The starting design is a nanobody against dihydroneopterin aldolase from Bacteroidaceae.

Target sequence: MKATDMYIIMKGIKLYAFHGVMEQERKIGANFIIDIKIKTDFSKAAISDSLEETISYADIFNDIRKEMEIPSQLLENVCQRICNRLFLSYSTIEYINIRLFKENPPMNSNSDTVGVEMNYER

Starting nanobody: ELQLVESGGGLVQAGGSLTVSCAASGRSFSNFGVGWSRQAPGKERELVAVITTKGKTTYADTVKGRFTISRDNAKNTLYLQMNSLKPEDTAMYYCAAQETRSSKWKYWGQGTQVTVSG

Here is the predicted structure of the unmutated complex.
């Protein structure tokens, strides 16, 4: 029995952050939601039950949080920084799908959120 | 166990170039993701370049386009070619290795100092 495709999935990561094109957005902030799917080989951890054989969810969350703390104008730039940090930090990551959503007041649109989705390979 | 020793640091003028090297011993380098980290005075250590076992590279935005990481598995050696150097590149540069399927950068060298003047 051999695993062929392995992913770490974190959905619904909520963080308050200060991204936006408008200066007021970067001062006031907003709630953001992050979904991330990371392709990495953790087949050895699946057998050994060893945390050292995989990437910790807590470490990934901290990496995401650190990049989210730095304001950007564009959500695309935030996604780029998060994924570059993850590729630097974990040499076994092969591919990342990331979705980043900004929660907006409903008064300006028919949508409760707007966001970007990006796919990265190393 | 895997041991890492850096060399090639020194003083260079802004806009100049320098290559630092990392010699590995004790185990084959080929089964590790390897990278370069740097620490400037009063700042946290930061990874600047990584090369995987398959030869794929990733760079920090602050060095992208200026630095090139490479590995020679036959010589058990890792390189960082640094071009267009800036005073903010001044730091102690460390070689590091991460076993495949591990989240930990377990092996570290002692560092080599790079100083960019001007």
């Amino acid at each position: 029995m051999k695993a062929t495709d392995m992913y770490i999935i974190m959905k619904g990561i909520k963080l308050y952050a200060f991204h936006g094109v408008m200066e007021q957005e970067r001062k006031i902030g907003a709630n953001f939601i992050i979904d991330i799917k990371i392709k990495t080989d953790f087949s050895k951890a699946a057998i050994s039950d060893s945390l050292e054989e995989t990437i910790s969810y807590a470490d990934i969350f901290n990496d995401i949080r650190k990049e989210m703390e730095i304001p950007s104008q564009l959500l695309e730039n935030v996604c780029q920084r998060i994924c570059n940090r993850l590729f630097l930090s974990y040499s076994t990551i092969e591919y990342i799908n990331i979705r980043l959503f900004k929660e907006n007041p409903p008064m300006n649109s028919n949508s409760d959120t707007v966001g970007v989705e990006m796919n990265y390979e190393r | 166990e895997l041991q890492l020793v850096e060399s090639g640091g020194g003083l260079v003028q802004a806009g100049g170039s320098l290559t630092v090297s990392c010699a590995a011993s004790g185990r084959s380098f080929s089964n590790f993701g390897v990278g370069w980290s740097r620490q400037a005075p009063g700042k946290e250590r930061e990874l600047v370049a990584v090369i995987t076992t398959k030869g794929k590279t990733t760079y920090a935005d602050t060095v992208k386009g200026r630095f090139t990481i490479s590995r020679d598995n036959a010589k058990n050696t890792l390189y960082l070619q640094m071009n267009s150097l800036k005073p903010e590149d001044t730091a102690m540069y460390y070689c590091a290795a991460q076993e495949t399927r591990s989240s930990k950068w377990k092996y570290w060298g002692q560092g080599t100092q790079v100083t960019v003047s001007g």

All structures and outcomes here are computed predictions, with nothing measured in a lab. Numbering is sequential along each chain, not by an antibody scheme.

In CDR2, V50 and T58 rest on target L88, while T52, K56 and T58 meet target R122. In CDR3, Q98 and W105 hydrogen-bond to the backbone of target S89, and residues 101 to 103 follow the target loop around E52 and T54. Each step mutates the reference, the best nanobody so far.

Step 1 is T58L. The threonine lies against target F87 and L88 and hydrogen-bonds to target R122. With leucine in place, the binder is predicted to underperform the reference by far. No reliable pose emerges; the lost hydroxyl or the added bulk may be responsible.

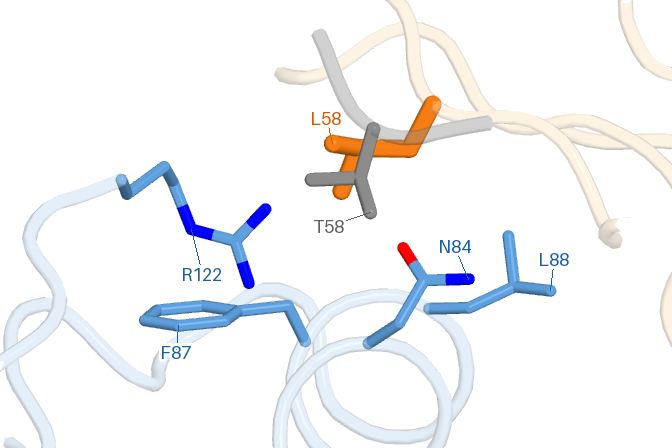
T58L near target N84, F87, L88 and R122, with the old side chain gray, the new one orange and target residues blue. Throughout, dashed lines are the polar contacts of just the one model drawn; the text counts only contacts that most of the models share.

Step 2 is G33M+S102R+W105N. G33, in CDR1, grazes target S91, while S102 and W105 hydrogen-bond to the target backbone at E52 and S89. Predicted binding drops sharply. The binder cannot be placed with confidence, and no single mutation can be blamed.

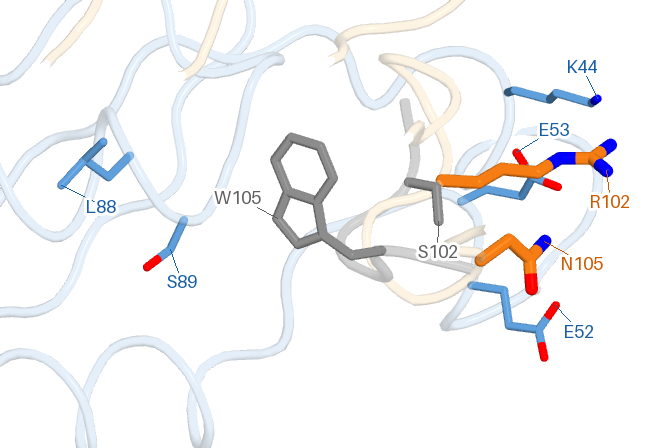
S102R and W105N laid onto the earlier pose, near target E52, E53 and S89.

Step 3 is G33H+Y59W+S103N. G33 borders target S91, Y59 has a backbone hydrogen bond to target N84, and S103 bonds to the backbone of target T54 while touching I55 and Y90. Versus the reference, the variant is predicted to bind far worse. Without a trustworthy pose, the cause stays open.

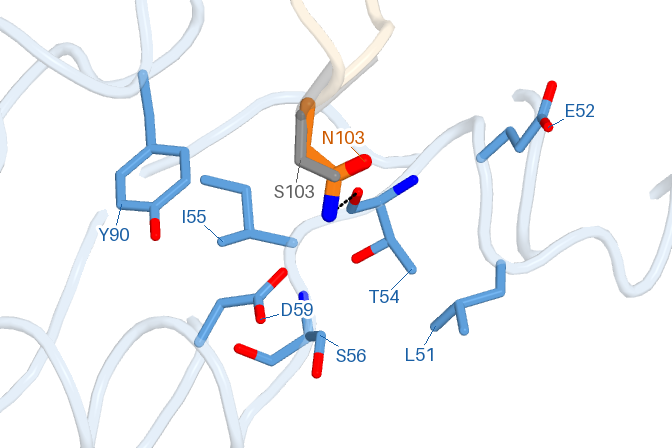
S103N near target T54, I55 and Y90.

Step 4 is T58Q+R101Y+S103Y. T58 meets target F87, L88 and R122, R101 forms a salt bridge with target D41, and both R101 and S103 bond to the backbone of target T54. With these mutations, modelled binding is weaker than for the reference. Q58 bonds to target N84 instead of R122, Y101 leans on target K44, and Y103 makes broad contact, including bonds to target T40 and T92. These gains apparently fail to repay the lost polar pairings.

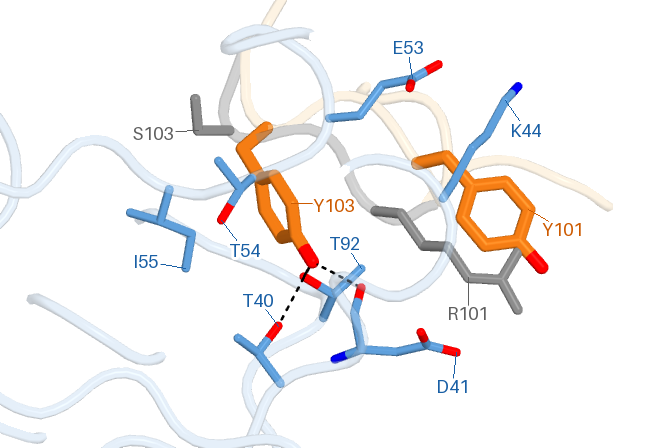
S103Y and R101Y near target T40, D41, K44 and T92.

Step 5, G33A+T58L, changes the glycine beside target S91 and the threonine bonded to target R122. Afterward, computed affinity is much lower. There is no dependable pose, as with T58L alone, so the alanine's effect is unknown.

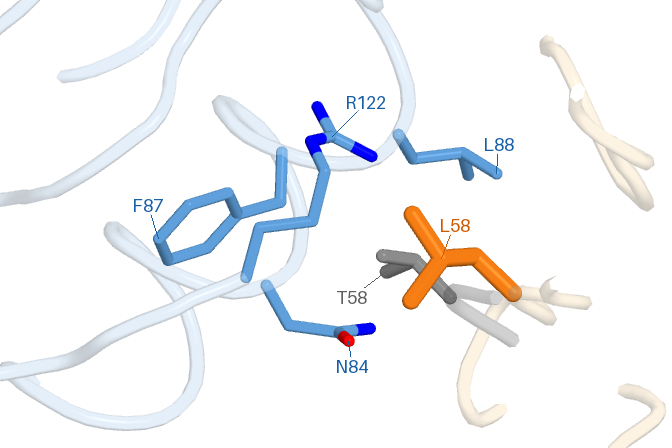
T58L near target F87, L88 and R122.

Step 6, S102N+S103N, replaces the serines bonded to the target backbone at E52 and T54. With both asparagines in place, the binder is predicted to outperform the reference, and replaces it. N102 rests on target E52 with a backbone-to-backbone bond, N103 touches target I55 and bonds to T92, and binder T100 now also meets target T92. The longer amides plausibly reach polar partners more easily, though neither mutation is tested alone.

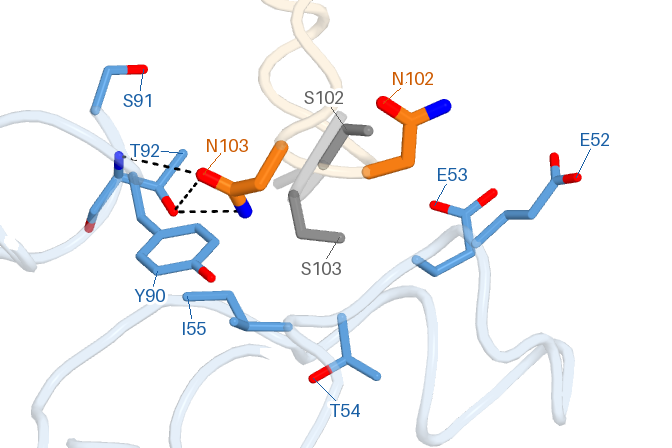
S103N and S102N near target E52, I55 and T92.

Step 7 is Y59V, where the tyrosine bonds to target N84 through its backbone. Predicted binding rises, and V59 joins the reference. The backbone bond persists, while the binder's framework gains contacts: L47 settles on target L88, and D61 touches and hydrogen-bonds to target Q80. The smaller side chain may let the framework approach this helix.

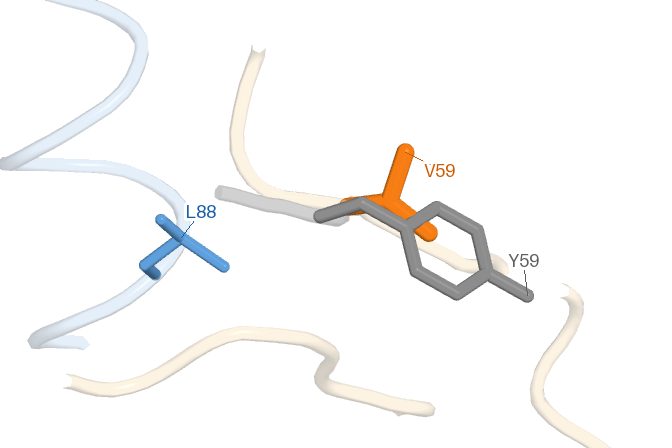
Y59V near target L88.

Step 8 is T57P+V59Y+N102S. T57 brushes target R122, V59 holds the backbone bond to target N84, and N102 rests on target E52. Versus the reference, the variant is expected to bind far worse. P57 has no lasting contact, S102 only grazes target E52, and binder T52 and D61 lose target S91 and Q80, respectively. The tyrosine probably undoes the D61 contact, and proline may also distort CDR2.

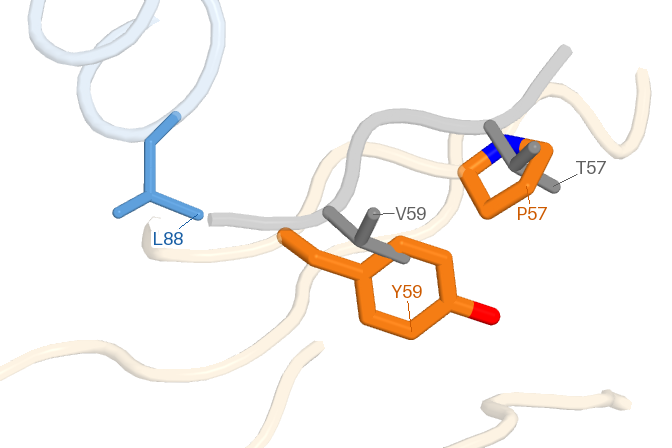
V59Y and T57P near target L88.

Step 9, R101G, removes an arginine that now lies against target E53. With glycine in place, modelled binding is about the same as for the reference, which keeps R101. G101 bonds backbone to backbone with target E53, suggesting that the arginine side chain is dispensable.

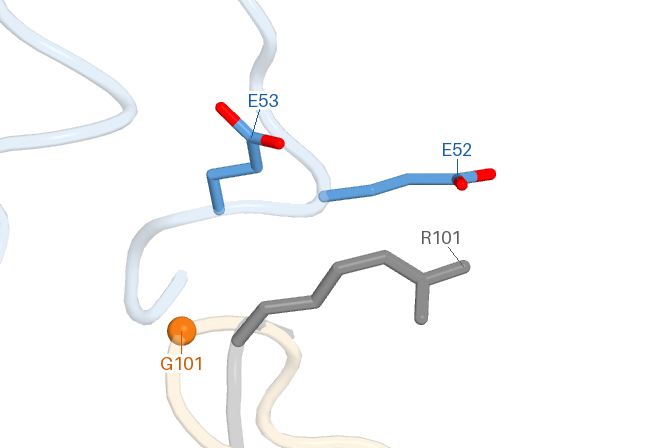
R101G near target E52 and E53.

Step 10 is Q98Y+R101L+N102D. Q98 hydrogen-bonds to target S89 and S91, while R101 and N102 touch target E53 and E52. After these mutations, predicted affinity is much lower. No reliable pose is found. Losing the glutamine's bonds and placing an acid beside an acidic loop are both plausible causes.

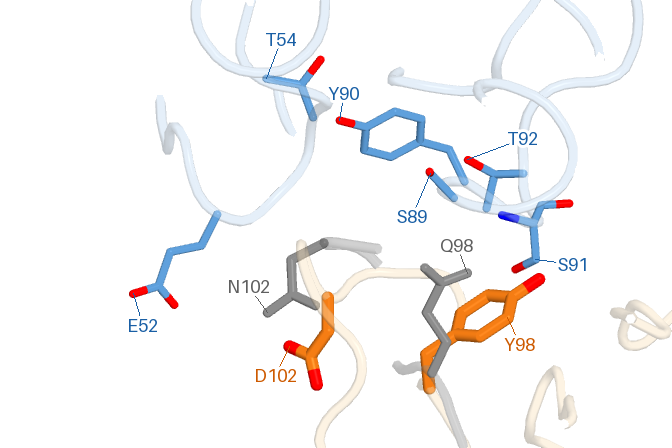
Q98Y and N102D laid onto the earlier pose, near target E52, S89 and S91.

Step 11 is V59Y+N103L. V59 bonds to target N84, and N103 sits among target I55, Y90 and T92, hydrogen-bonding to S91 and T92. With this pair in place, the binder is predicted to fall far short of the reference. L103 merely brushes target E52, and binder D61 loses target Q80 and N84. Leucine cannot supply the amide's hydrogen bonds, which likely compounds the cost of tyrosine.

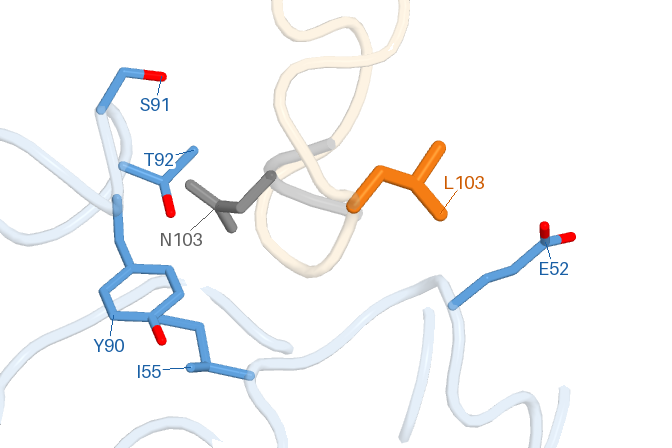
N103L near target E52, I55, Y90, S91 and T92.

Step 12, T100G, removes a side chain resting on target T92. Computed binding stays about level, and the reference keeps T100. G100 makes no stable contact and N103 leaves target I55, but R101 regains its salt bridge to target D41, albeit near the like-charged K44. Gains and losses may cancel.

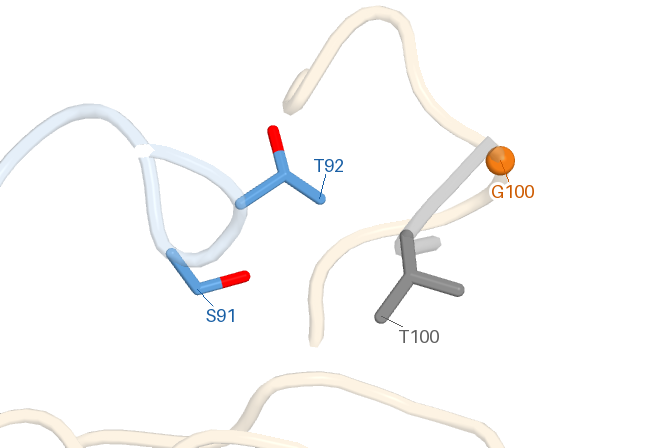
T100G near target S91 and T92.

Step 13 is V59A+T100A+N102E, at residues contacting target N84, T92 and E52, respectively. Versus the reference, the variant is predicted to bind worse. A59 keeps the backbone bond, A100 hardly reaches target T92, and E102 sits close to target E52. Repulsion between the glutamates is a likely contributor, though it is not isolated.

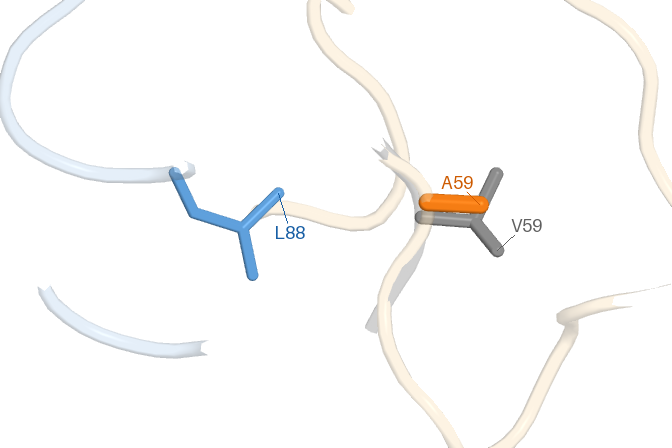
V59A near target L88.

Step 14 is F29L+T100G+R101G. F29, in CDR1, has no lasting target contact, while T100 and R101 touch target T92 and E53. With these in place, predicted binding is stronger than for the reference, and all three carry forward. L29 stays off the target, G100 grazes target E52, and G101 bonds to that residue backbone to backbone. Neither glycine helps alone, so the pair may let the loop settle differently, or L29 may act indirectly.

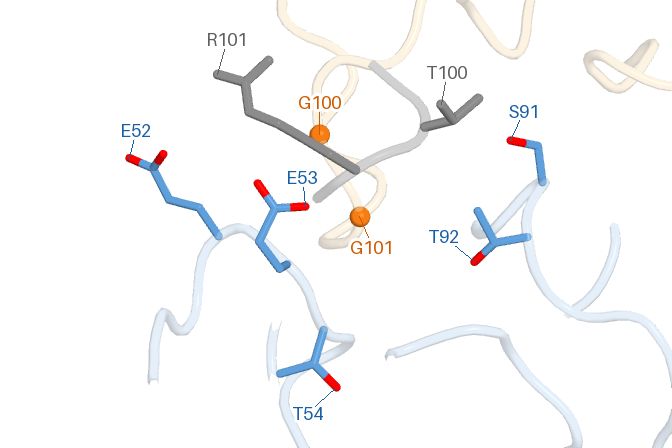
R101G and T100G near target E52, E53 and T92.

Step 15, G101W, replaces the glycine bonded to the backbone of target E52. After this mutation, modelled affinity is lower. W101 lies against target K44 and E53, but the backbone bond is gone and N103 no longer nestles against target T92. The large ring seems to pull the loop out of position.

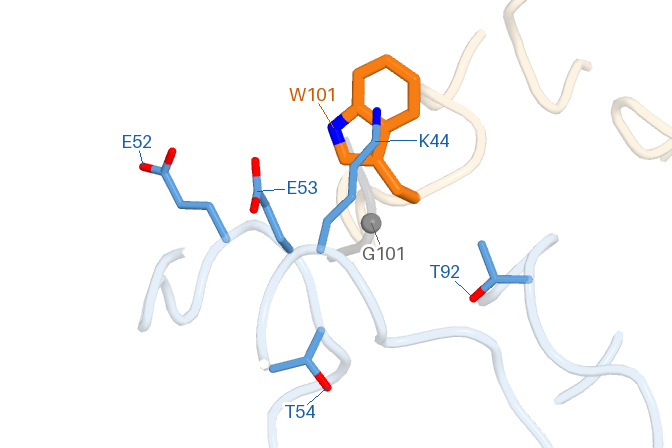
G101W near target K44, E52, E53 and T92.

Step 16 is T52A+T58S+G101A. T52 touches target S91 and R122, T58 meets target F87, L88 and R122, and G101 bonds to target E52. With these in place, the binder is expected to underperform the reference. A52 keeps its contacts, S58 retains only the bond to target R122, and A101 trades its bond for contact with target E53. Those losses may outweigh new contacts from binder T53 and K54 to target S91 and E94.

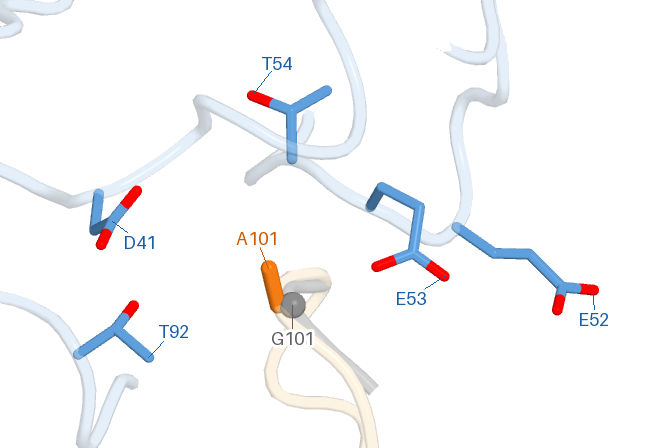
G101A near target E52 and E53.

Step 17 is V59Y+G101R+N102S. V59 has a backbone bond to target N84, as G101 and N102 do to target E52. Predicted binding drops steeply. R101 forms a salt bridge with target D41 and S102 preserves the asparagine's contacts, but binder D61 loses target Q80 and N84. That recurring loss points to the tyrosine, without clearing the other mutations.

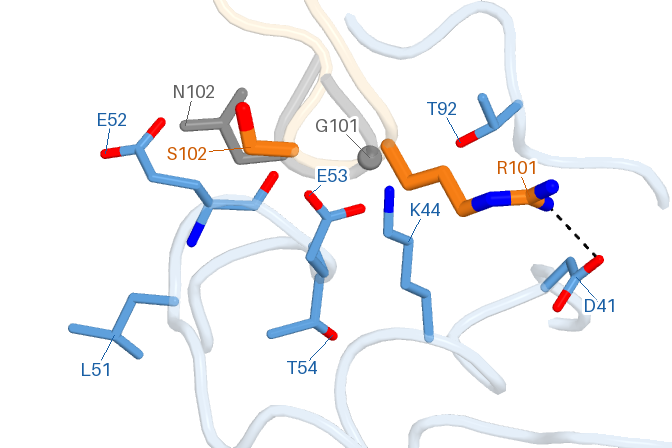
G101R and N102S near target D41, E52 and E53.

Step 18 is S30K, at a CDR1 serine with no stable target contact. The variant is predicted to bind about as well as the reference, which keeps S30. The lysine also finds no partner, probably because this position lies outside the interface.

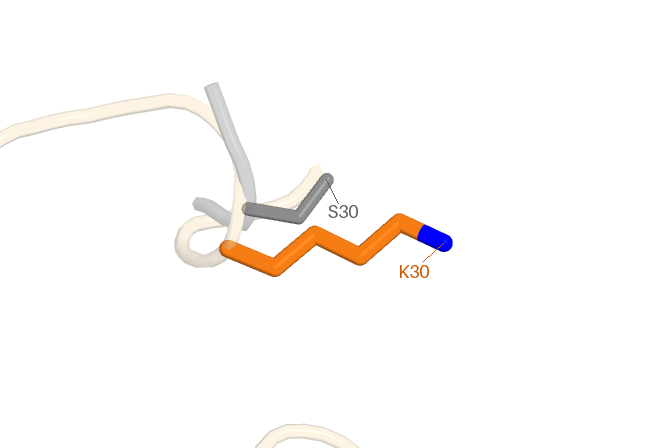
S30K, with no target residue close enough to draw.

Step 19 is G33Q+T52Y. G33 skims target S91, and T52 lies against target S91 and R122. With both mutations in place, computed binding is far weaker than for the reference. No credible pose results, and crowding near target S91 by either larger side chain is a reasonable guess.

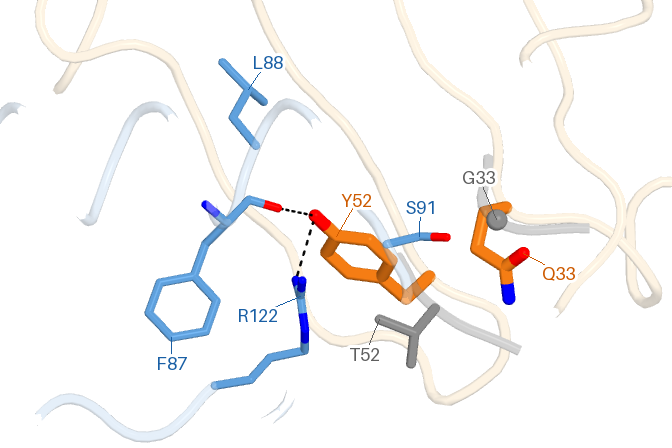
T52Y and G33Q near target F87, L88, S91 and R122.

The best design is the reference from step 14, carrying F29L+Y59V+T100G+R101G+S102N+S103N. It is predicted to bind far better than the start, with a confidently modelled interface.

Final nanobody: ELQLVESGGGLVQAGGSLTVSCAASGRSLSNFGVGWSRQAPGKERELVAVITTKGKTTVADTVKGRFTISRDNAKNTLYLQMNSLKPEDTAMYYCAAQEGGNNKWKYWGQGTQVTVSG

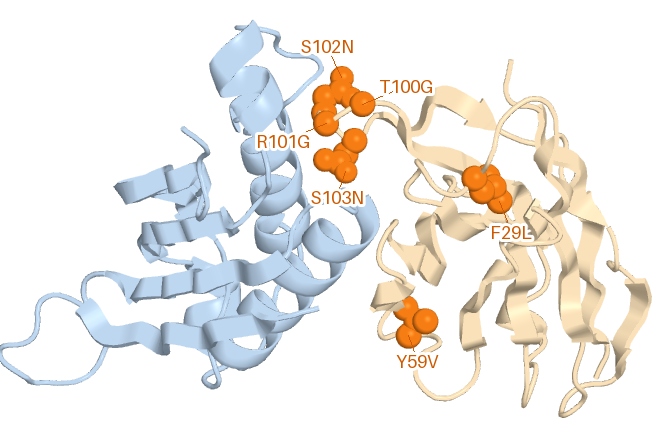
The whole final complex, with the target pale blue, the binder pale orange and side chains that differ from the start as orange spheres.

The predictions favor a binder that covers target F87 and L88 with modest side chains and hydrogen-bonds to the neighbouring loops. Binder L47, V50 and T58 supply that cover, with threonine apparently suiting position 58 because it also bonds to target R122, alongside binder T52 and K56. Valine is preferred to tyrosine at 59, seemingly by letting D61 reach target Q80 and N84. In CDR3, the favored pattern has amides at 98 and 103 bonding to the target stretch from S89 to T92, supported by W105, although Q98 and W105 are never changed alone. Glycines at 100 and 101, adopted together with L29, and a neutral N102 lay the loop's backbone against target E52.

The predictions argue directly against leucine at binder position 58, tyrosine at 59 and tryptophan at 101. On the weaker evidence of combined mutations, they also discourage acids at 102, leucine at 103, and larger residues at 33 or 52.